# Reading an Antibody Interface Through Its Mutations

Target, a bacterial glycosyltransferase: MKSLPLLIFAKAPVPATVKTRLIPALGADGACTLYRRLLRHTLQQTAHWTGPRVLYCAPDSSHPEFRALASEFDLQLCNQHGDDLGMRMFNALSDHPEGALLIGTDCPDLDCSHLQQAAEALARHHSVFLPSEDGGYVLVGQQSAHPAPFADMRWSQPDVMSQSRQRLHAAGLNCWLGPTLWDLDEPEDLSRLQLDDQGES

Starting antibody, heavy and light variable domains, each chain numbered sequentially: VH: QVQLQQPGAELVKPGASVKLSCKASGYTSKGAVFHWVKQRPGRGLEWIGRIHFSLVITAYNEKFKSKATLTVDKPSSTAYMALSSLTSADSAVYYCARETFLKDDYSFYWGQGTTLTVSS VL: QAVVTQESALTTSPGETVTLTCRSSTGAITEDHWANWVQEKPDHLFTGLIGGTTKRIPGVPARFSGSLIGDKAALTITGGQTEDEAIYFCALWLLNDYVFGGGTKLTVL

Backbone model:
Amino acid sequence: MKSLPLLIFAKAPVPATVKTRLIPALGADGACTLYRRLLRHTLQQTAHWTGPRVLYCAPDSSHPEFRALASEFDLQLCNQHGDDLGMRMFNALSDHPEGALLIGTDCPDLDCSHLQQAAEALARHHSVFLPSEDGGYVLVGQQSAHPAPFADMRWSQPDVMSQSRQRLHAAGLNCWLGPTLWDLDEPEDLSRLQLDDQGES
Amino acid sequence: QVQLQQPGAELVKPGASVKLSCKASGYTSKGAVFHWVKQRPGRGLEWIGRIHFSLVITAYNEKFKSKATLTVDKPSSTAYMALSSLTSADSAVYYCARETFLKDDYSFYWGQGTTLTVSS
Amino acid sequence: QAVVTQESALTTSPGETVTLTCRSSTGAITEDHWANWVQEKPDHLFTGLIGGTTKRIPGVPARFSGSLIGDKAALTITGGQTEDEAIYFCALWLLNDYVFGGGTKLTVL
Repeated sequence: MKSLPLLIFAKAPVPATVKTRLIPALGADGACTLYRRLLRHTLQQTAHWTGPRVLYCAPDSSHPEFRALASEFDLQLCNQHGDDLGMRMFNALSDHPEGALLIGTDCPDLDCSHLQQAAEALARHHSVFLPSEDGGYVLVGQQSAHPAPFADMRWSQPDVMSQSRQRLHAAGLNCWLGPTLWDLDEPEDLSRLQLDDQGES
Repeated sequence: QVQLQQPGAELVKPGASVKLSCKASGYTSKGAVFHWVKQRPGRGLEWIGRIHFSLVITAYNEKFKSKATLTVDKPSSTAYMALSSLTSADSAVYYCARETFLKDDYSFYWGQGTTLTVSS
Repeated sequence: QAVVTQESALTTSPGETVTLTCRSSTGAITEDHWANWVQEKPDHLFTGLIGGTTKRIPGVPARFSGSLIGDKAALTITGGQTEDEAIYFCALWLLNDYVFGGGTKLTVL
């Protein structure tokens, strides 16, 4: 069977543009430092994925760190396209008509075992999700890109996962929900974080 | 209650360095951020910087980046601020303050300060 | 260079309600600015009162409350007491800087 692509959404690590809700705890530079650690952690935790990995960059792939990471982790680089997060995800999934899994960099606990569960479920379901504790999701996968869960969505709301399911049902498409994970987003989340920085404790 | 123990006074010579301590007692410093604040008479409060205790992530006021270095010692629950190349302008009271970002247990406590005197 | 501005002095009486304000030169204060309020009493005794705009620090009397009013952060003391005579600082997280205001001296007569 074909290898399933893993699409990884990342923003350029520029202070005051990433992890801005963490600025009260870390400062703009500190929040950016943490973002860079999370990005690297995600790439390390998914390094044994058997399919191709594609880093989808915002605003584009020009930041030097993206090129350095692509060389180190053997990634393809692409630009995100779309006016909002939903359209950017739909467009990225549309680039892969054979199906794909899509993740961000905000979920410290995500690893290849979660990806394998999602890939197995994608064989039997049009769409797959790993929900997040805040009511969204940390992973979406589709057999083929469909706009229903993405178009006109109000992101960062506690009902994003439930609305995504409802819209897929209305379109006649089944979906699978895997284990619920957590995103690092608020200062309070920092106490849950355990990063393996290799030679760091 | 969390108590922050700072030395009451330090006397140092111009050109020297000093390492000021802030020892937390009572609770774990997990999720804690230690701020350092300078106060001189008639000049109000100046934020120097902060350090996340567990992650060891620092943020500095640009004015102090070449003057101050923040570190932690996790076993002793102690935050440190090293001040280098001291001049009379560095004579001040230096406070540490501990801000804790725990769900349903937010807190922000201040130490009593260390009076630093830079004099020959 | 962001500036945080507070009233230099206010006078109140025991039992009255007084509101101290905190304004930023960068524009309207929002929840993202994480407004903190701290009380200074004689001999450099600092007590945190409010963090994150509205979060009362444990042990702080209920008469102290924090809010946003228009473009400003505010500290309200409902039913002020003589021991509330102090200097009150606000601090805001303004991108890369944590900036203190100049302090408000509250006199309770």

Every structure and outcome below is a structure prediction model's view of the interface, computed rather than measured in a laboratory.

## 1. Heavy Ser29 to Leu, light Asp32 to Ser

Heavy Ser29, in CDR-H1, has no lasting contact with the target. Light Asp32, in CDR-L1, only grazes target Pro24. This candidate changes both, and it is predicted to bind more tightly than the starting antibody. It becomes the best design so far, carrying heavy Leu29 and light Ser32. Leu29 still finds no lasting contact and Ser32 still only grazes Pro24, so the contacts do not explain the gain, and the two mutations cannot be separated.

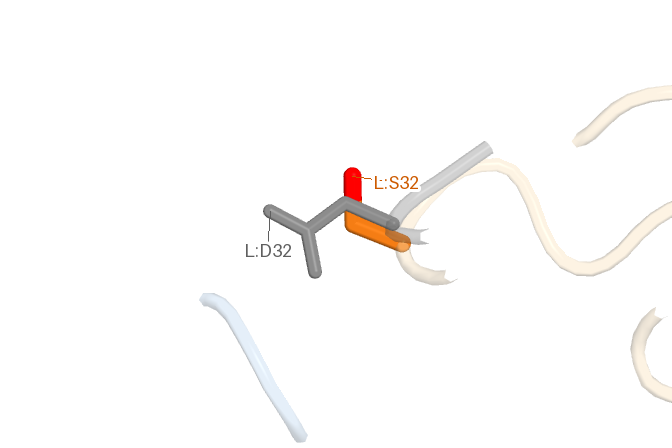
Light Asp32 to Ser, old side chain in gray and new one in orange; target residues would be blue, but none lies close enough to be drawn. Each close-up shows one of several predicted models, with close polar atoms joined by dashes; only those that persist from model to model count as bonds in the text.

## 2. Heavy Arg50 to Tyr, heavy Leu102 to Phe

Heavy Arg50, in CDR-H2, packs against target Ala25 and Leu26, and its side chain hydrogen-bonds to the backbone of Pro24 and Ala25. Heavy Leu102, in CDR-H3, lightly touches Glu188 and Ser191. With both replaced by aromatic residues, the candidate is much less likely to bind, by the model, and the best design so far stays. Neither new side chain gets a reliable placement. Tyr50 may not replace what Arg50 did, but Phe102 could equally be at fault.

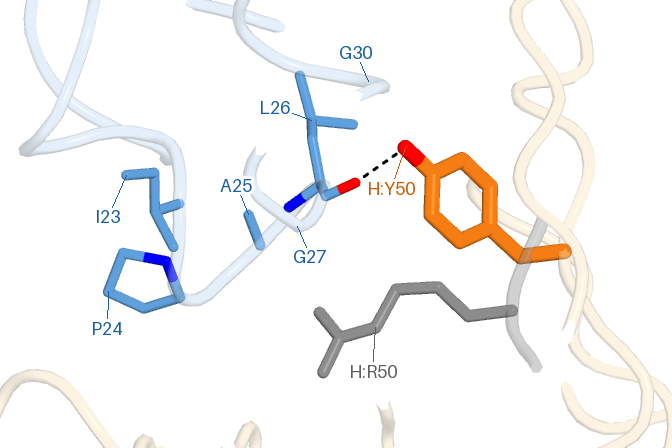
Heavy Arg50 to Tyr, with target Ile23, Pro24, Ala25, Leu26, Gly27 and Gly30.

## 3. Heavy Val33 to Leu, heavy Arg50 to Tyr

Tyr50 appears again, this time beside a change at heavy Val33, a CDR-H1 residue that packs on target Ala25. Arg50 starts with the same contacts as before. Together the mutations are predicted to destabilize the complex severely, so neither is kept. The model again gives no trustworthy position for the new residues. Tyr50 is common to both candidates that include it, which makes it a suspect, though it has never been tested alone.

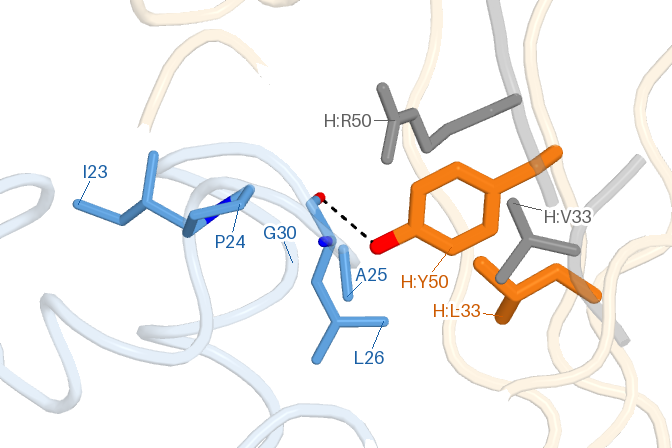
Heavy Val33 to Leu and Arg50 to Tyr, with target Ile23, Pro24, Ala25, Leu26 and Gly30.

## 4. Heavy Arg50 to Leu, heavy Leu55 to Phe, heavy Leu102 to Thr

Here Arg50 becomes a smaller, nonpolar residue. Heavy Leu55, also in CDR-H2, packs on target Leu193 while its backbone hydrogen-bonds to Arg37; Leu102 makes its light touches on Glu188 and Ser191. The triple change is predicted to be helpful, and heavy Leu50, Phe55 and Thr102 join the best design so far. Leu50 gives up the hydrogen bonds but still packs on Leu26, a sensible nonpolar match. Phe55 keeps the backbone bond and reaches Leu190 as well as Leu193, while Thr102 only brushes Glu188. Elsewhere, light Lys55 gains a salt bridge with Glu188. Which mutation matters most is unknown.

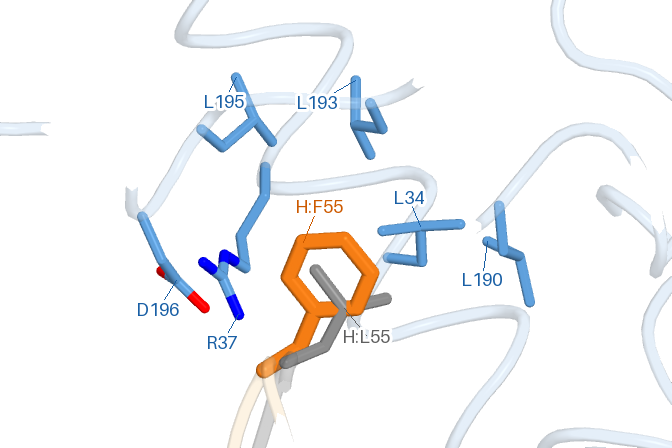
Heavy Leu55 to Phe, with target Leu34, Arg37, Leu190, Leu193, Leu195 and Asp196.

## 5. Light Trp93 to Asp, light Asn96 to Ile

Both residues sit in CDR-L3. Light Trp93 packs across target Ile23, Pro24 and Gly27, and light Asn96 packs on Ala28. Changing them together is predicted to weaken binding greatly, and the best design so far is unchanged. No dependable pose emerges for either new residue. A small, charged Asp is probably a poor stand-in for a broad aromatic ring on this largely nonpolar patch, although Ile96 may share the blame.

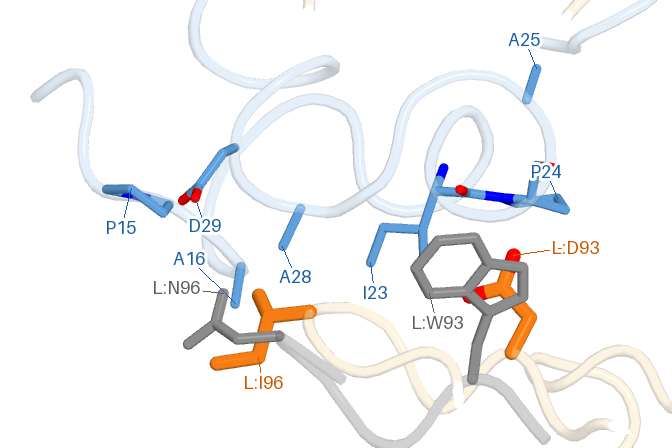
Light Trp93 to Asp and Asn96 to Ile, laid onto the earlier design's pose, with target Pro15, Ala16, Ile23, Pro24, Ala25, Ala28 and Asp29.

## 6. Heavy Ala59 to Asp

Heavy Ala59, in CDR-H2, skims target Leu26, Gly27, Asp29 and Gly30. Replacing it with Asp puts a negative charge near the target's own negative Asp29. The mutation is predicted to stabilize the complex, and Asp59 is carried forward. Its side chain hydrogen-bonds to the backbone of Ala28, Asp29 and Gly30 and packs on Gly27 and Asp29. Those new polar contacts plausibly outweigh the repulsion between the two like charges.

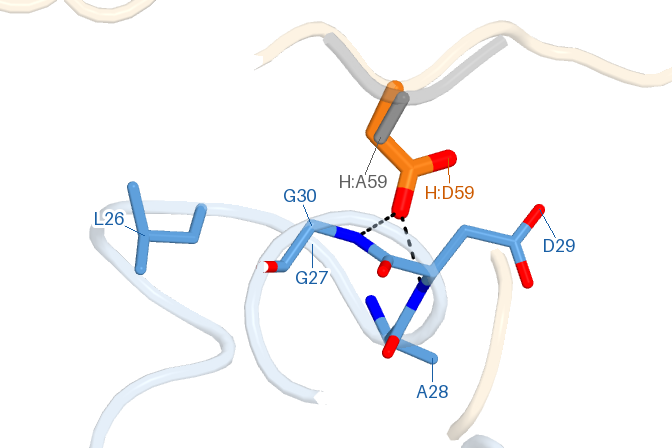
Heavy Ala59 to Asp, with target Leu26, Gly27, Ala28, Asp29 and Gly30.

## 7. Heavy Ile57 to Phe, heavy Lys103 to Gly

Heavy Ile57, in CDR-H2, packs among target Leu26, Gly30, Thr33 and Leu34. Heavy Lys103, in CDR-H3, lightly touches Glu188. The pair is predicted to be very harmful, so Ile57 and Lys103 both remain. The new residues cannot be placed with any certainty. Phe may be too large for the space Ile57 fills, but losing the Lys103 side chain could also contribute.

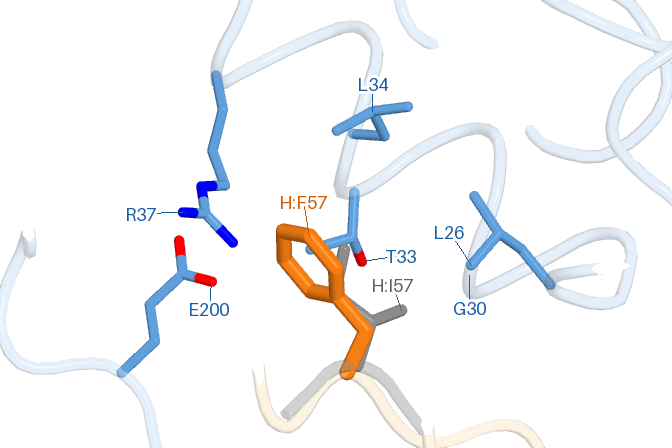
Heavy Ile57 to Phe, laid onto the earlier design's pose, with target Leu26, Gly30, Thr33, Leu34, Arg37 and Glu200.

## 8. Light Ser32 to Asn

Light Ser32, in CDR-L1, now has no lasting contact with the target. Changing it to Asn is predicted to be harmless: the candidate ranks about level with the best design so far, which keeps Ser32. Asn32 makes no lasting contact either, which fits the flat result. Light Leu95 does lose its packing on target Ala16, with little apparent consequence.

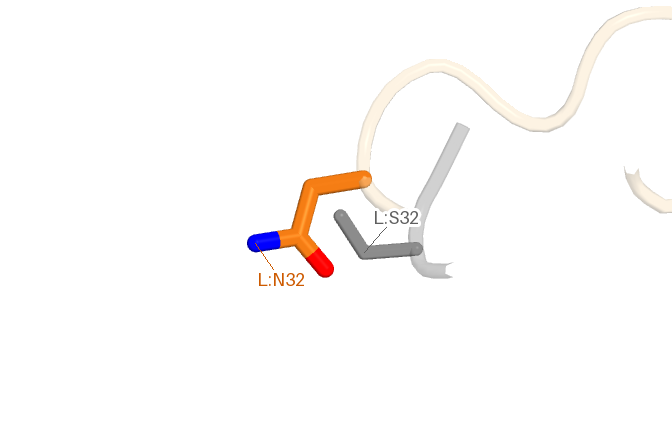
Light Ser32 to Asn; no target residue is close enough to be drawn.

## 9. Light Trp93 to Ser

This candidate tests Trp93 alone. The Trp packs on target Ile23, Pro24 and Gly27, and its side chain hydrogen-bonds to the backbone of Pro24. With Ser in its place, the antibody is predicted to bind more weakly, and Trp93 is retained. Ser93 packs only on Pro24, and heavy Lys30 loses its packing on Ser191. The small side chain probably covers too little of the nonpolar surface.

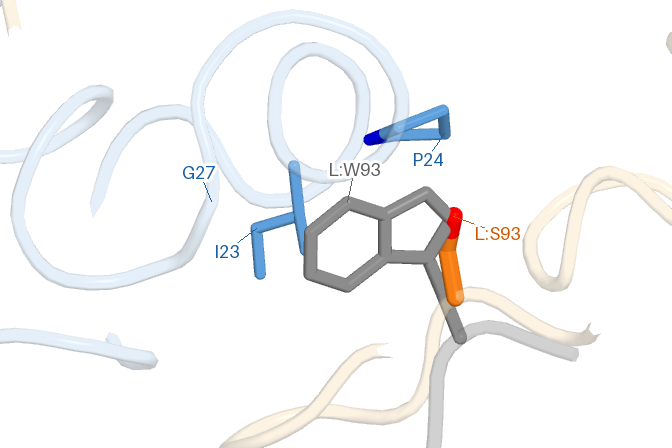
Light Trp93 to Ser, with target Ile23, Pro24 and Gly27.

## 10. Light Trp34 to Leu

Light Trp34, in CDR-L1, packs on target Pro24. Leu is also nonpolar, but smaller and not aromatic. The candidate is far less likely to bind, by the model, so Trp34 stays. Leu34 has no reliable pose. Since greasiness is preserved, the size or aromatic character of Trp is the likelier requirement.

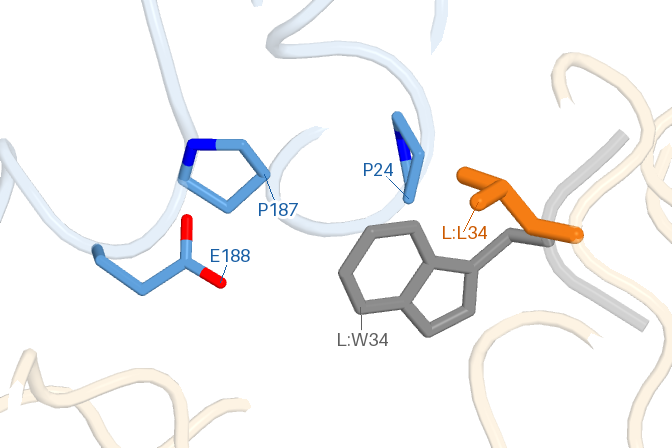
Light Trp34 to Leu, with target Pro24, Pro187 and Glu188.

## 11. Heavy Phe101 to Asn, light Ser32 to Pro, light Asn96 to Arg

Heavy Phe101, in CDR-H3, packs on target Pro24, Ala25 and Pro187. Light Ser32 has no lasting contact, and light Asn96 grazes Ala16 and Ala28. The three changes together are predicted to destabilize the complex badly, and none is adopted. All three new residues lack a credible placement. Swapping Phe101 for a polar residue is a plausible cause, but this candidate cannot isolate it.

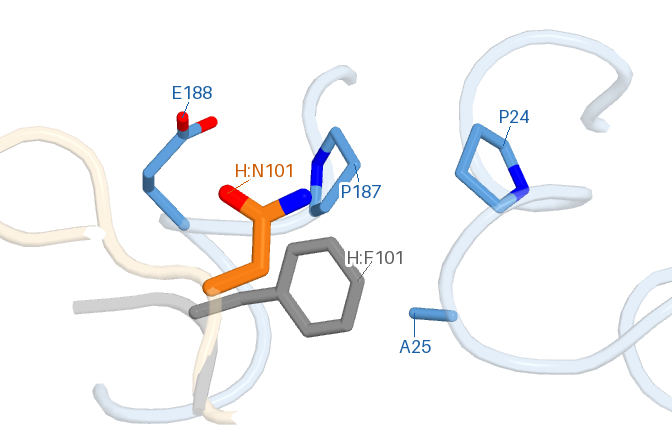
Heavy Phe101 to Asn, laid onto the earlier design's pose, with target Pro24, Ala25, Pro187 and Glu188.

## 12. Heavy Phe101 to Glu

Phe101 now changes by itself, from an aromatic residue packed on Pro24, Ala25 and Pro187 to a negatively charged one. Binding is predicted to be much weaker, and Phe101 remains in the best design so far. Glu101 has no confident position. A charged side chain likely suits this nonpolar pocket poorly, and target Glu188 is nearby.

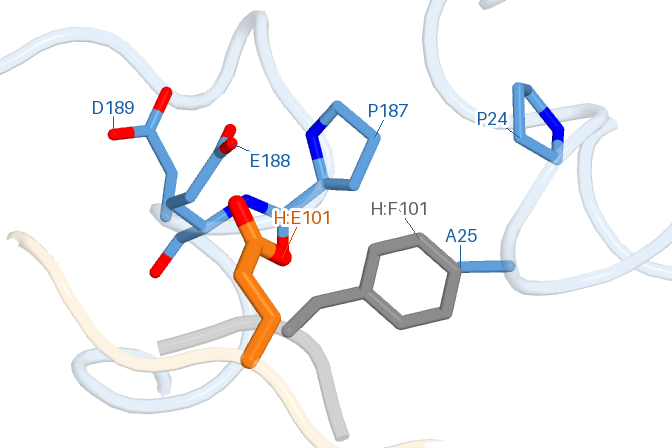
Heavy Phe101 to Glu, laid onto the earlier design's pose, with target Pro24, Ala25, Pro187, Glu188 and Asp189.

## 13. Heavy Phe55 to Leu, light Asn96 to Arg

Heavy Phe55 packs on target Leu190 and Leu193, with its backbone hydrogen-bonded to Arg37; light Asn96 grazes Ala16 and Ala28. The first mutation restores the starting residue, and the second brings back Arg96 in a new setting. The candidate is predicted to bind more tightly, so heavy Leu55 and light Arg96 enter the best design so far. Leu55 keeps the backbone bond and the Leu193 packing but gives up Leu190. Arg96 packs on Ala28 and forms a salt bridge with Asp29, an attraction of opposite charges that may account for the gain, though the mutations were not separated.

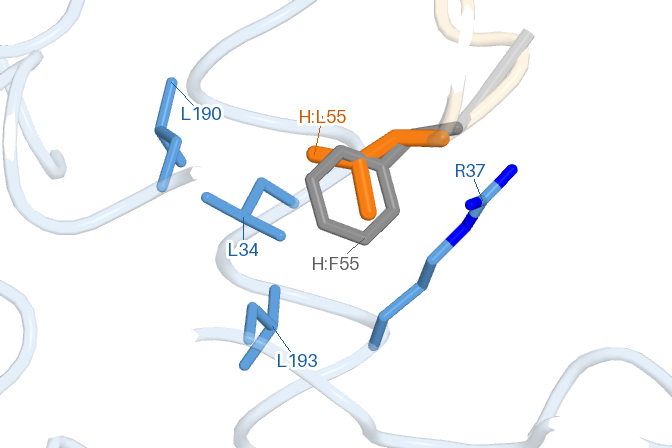
Heavy Phe55 to Leu, with target Leu34, Arg37, Leu190 and Leu193.

## 14. Heavy Asp59 to Ala, light Trp93 to Ala, light Arg96 to Asn

Asp59 packs on target Gly27 and Asp29 and hydrogen-bonds to the backbone of Ala28. Trp93 covers Ile23, Pro24 and Gly27, and Arg96 holds its salt bridge with Asp29. Replacing all three is predicted to be harmful, and all three originals stay. Ala59 only skims Leu26 and Gly27, and Ala93 packs on Pro24 alone. Asn96 does hydrogen-bond to Asp29, but heavy Lys30, Val33 and Phe101 each lose some packing. The smaller side chains probably leave the surface less well covered; no single change can be blamed.

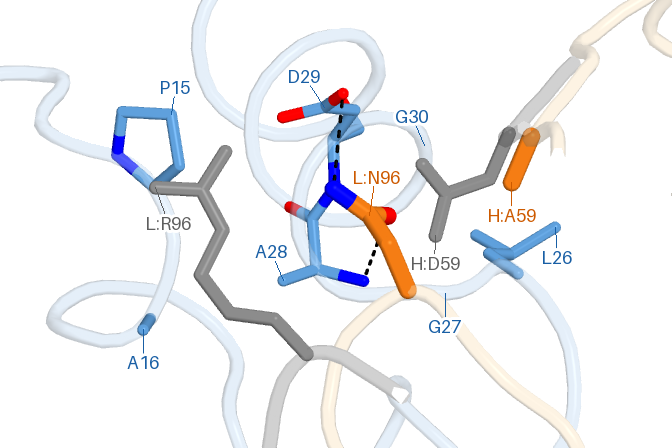
Heavy Asp59 to Ala and light Arg96 to Asn, with target Pro15, Ala16, Leu26, Gly27, Ala28, Asp29 and Gly30.

## 15. Heavy Lys30 to Thr, heavy Asp59 to Asn

Heavy Lys30, in CDR-H1, packs on target Ser191 and hydrogen-bonds to its backbone through the side chain. Asp59 has the contacts just described. The double mutant is much less likely to bind, by the model, and both originals are kept. Thr30 makes no lasting contact, probably because it is too short. Asn59 still packs on Gly27 and Asp29, but its hydrogen bond moves to the backbone of Leu26. The two effects remain entangled here.

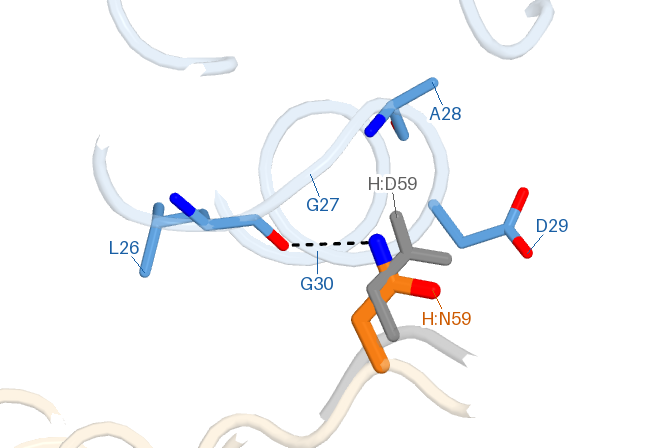
Heavy Asp59 to Asn, with target Leu26, Gly27, Ala28, Asp29 and Gly30.

## 16. Heavy Asp59 to Asn

The same change at Asp59 is now made alone, replacing a charged side chain with a neutral one of similar size. It is predicted to weaken binding greatly, and Asp59 stays. Asn59 hydrogen-bonds to the backbone of Leu26 instead of Ala28. Heavy Lys65 loses its salt bridge with Asp29, and light Arg96 loses its packing on Ala28. Removing the like charge beside Asp29 therefore brings no predicted benefit; the negative charge seems to matter to the wider arrangement.

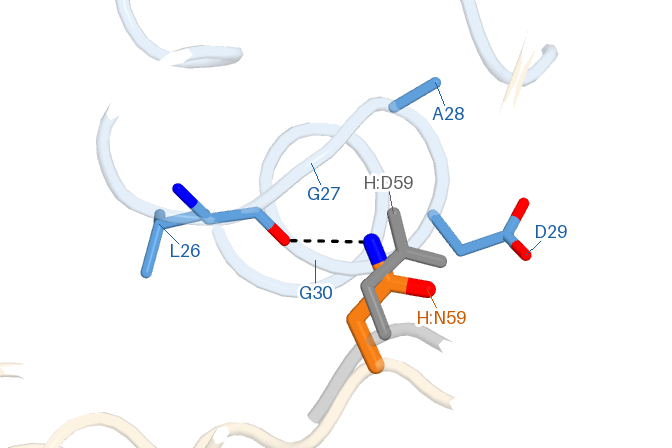
Heavy Asp59 to Asn in the single mutant, with target Leu26, Gly27, Ala28, Asp29 and Gly30.

## The final design

The best design overall is candidate 13, predicted to bind far more tightly than the starting antibody. It differs from the start by heavy Leu29, Leu50, Asp59 and Thr102, and light Ser32 and Arg96.

Final antibody: VH: QVQLQQPGAELVKPGASVKLSCKASGYTLKGAVFHWVKQRPGRGLEWIGLIHFSLVITDYNEKFKSKATLTVDKPSSTAYMALSSLTSADSAVYYCARETFTKDDYSFYWGQGTTLTVSS VL: QAVVTQESALTTSPGETVTLTCRSSTGAITESHWANWVQEKPDHLFTGLIGGTTKRIPGVPARFSGSLIGDKAALTITGGQTEDEAIYFCALWLLRDYVFGGGTKLTVL

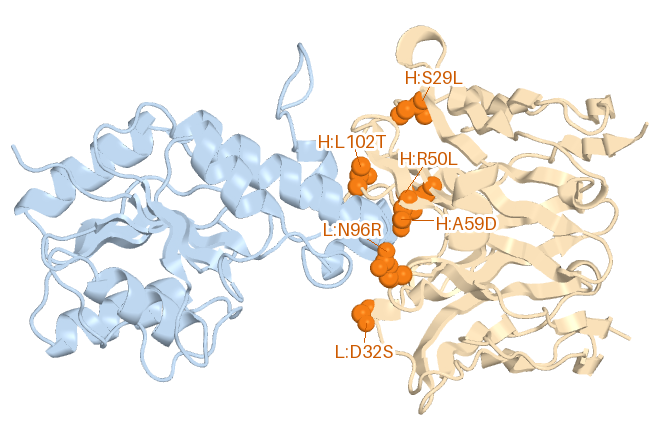
The whole final complex, target in pale blue and antibody in pale orange, with side chains that differ from the start as orange spheres.

## What this target wants from a binder

The predictions favor large aromatic residues over the nonpolar patch around target Pro24. Light Trp34 and Trp93 and heavy Phe101 carry this region: Leu fails at 34, Ser is worse at 93, and Glu fails at 101.

Around the target's Ala28 and Asp29, they favor charged side chains placed with care. Heavy Asp59 helps on its own, and neutral Asn is no substitute. Light Arg96 can pair with Asp29, but it appears in both a failed and a successful combination, so its value depends on its company or remains unproven.

In CDR-H2, Leu at heavy 50 suits target Leu26, while Tyr there appears only in failed pairs. Heavy 55 accepts Leu or Phe, both keeping the backbone bond to Arg37. Ile57 is best left alone, since its only replacement, Phe, came in a failed pair. Heavy Lys30 is also worth keeping for its contacts with Ser191, though its own contribution was never isolated. Light 32 matters little between Ser and Asn. What to avoid, on these predictions, is shrinking the aromatic residues, putting a negative charge at heavy 101, or neutralizing Asp59.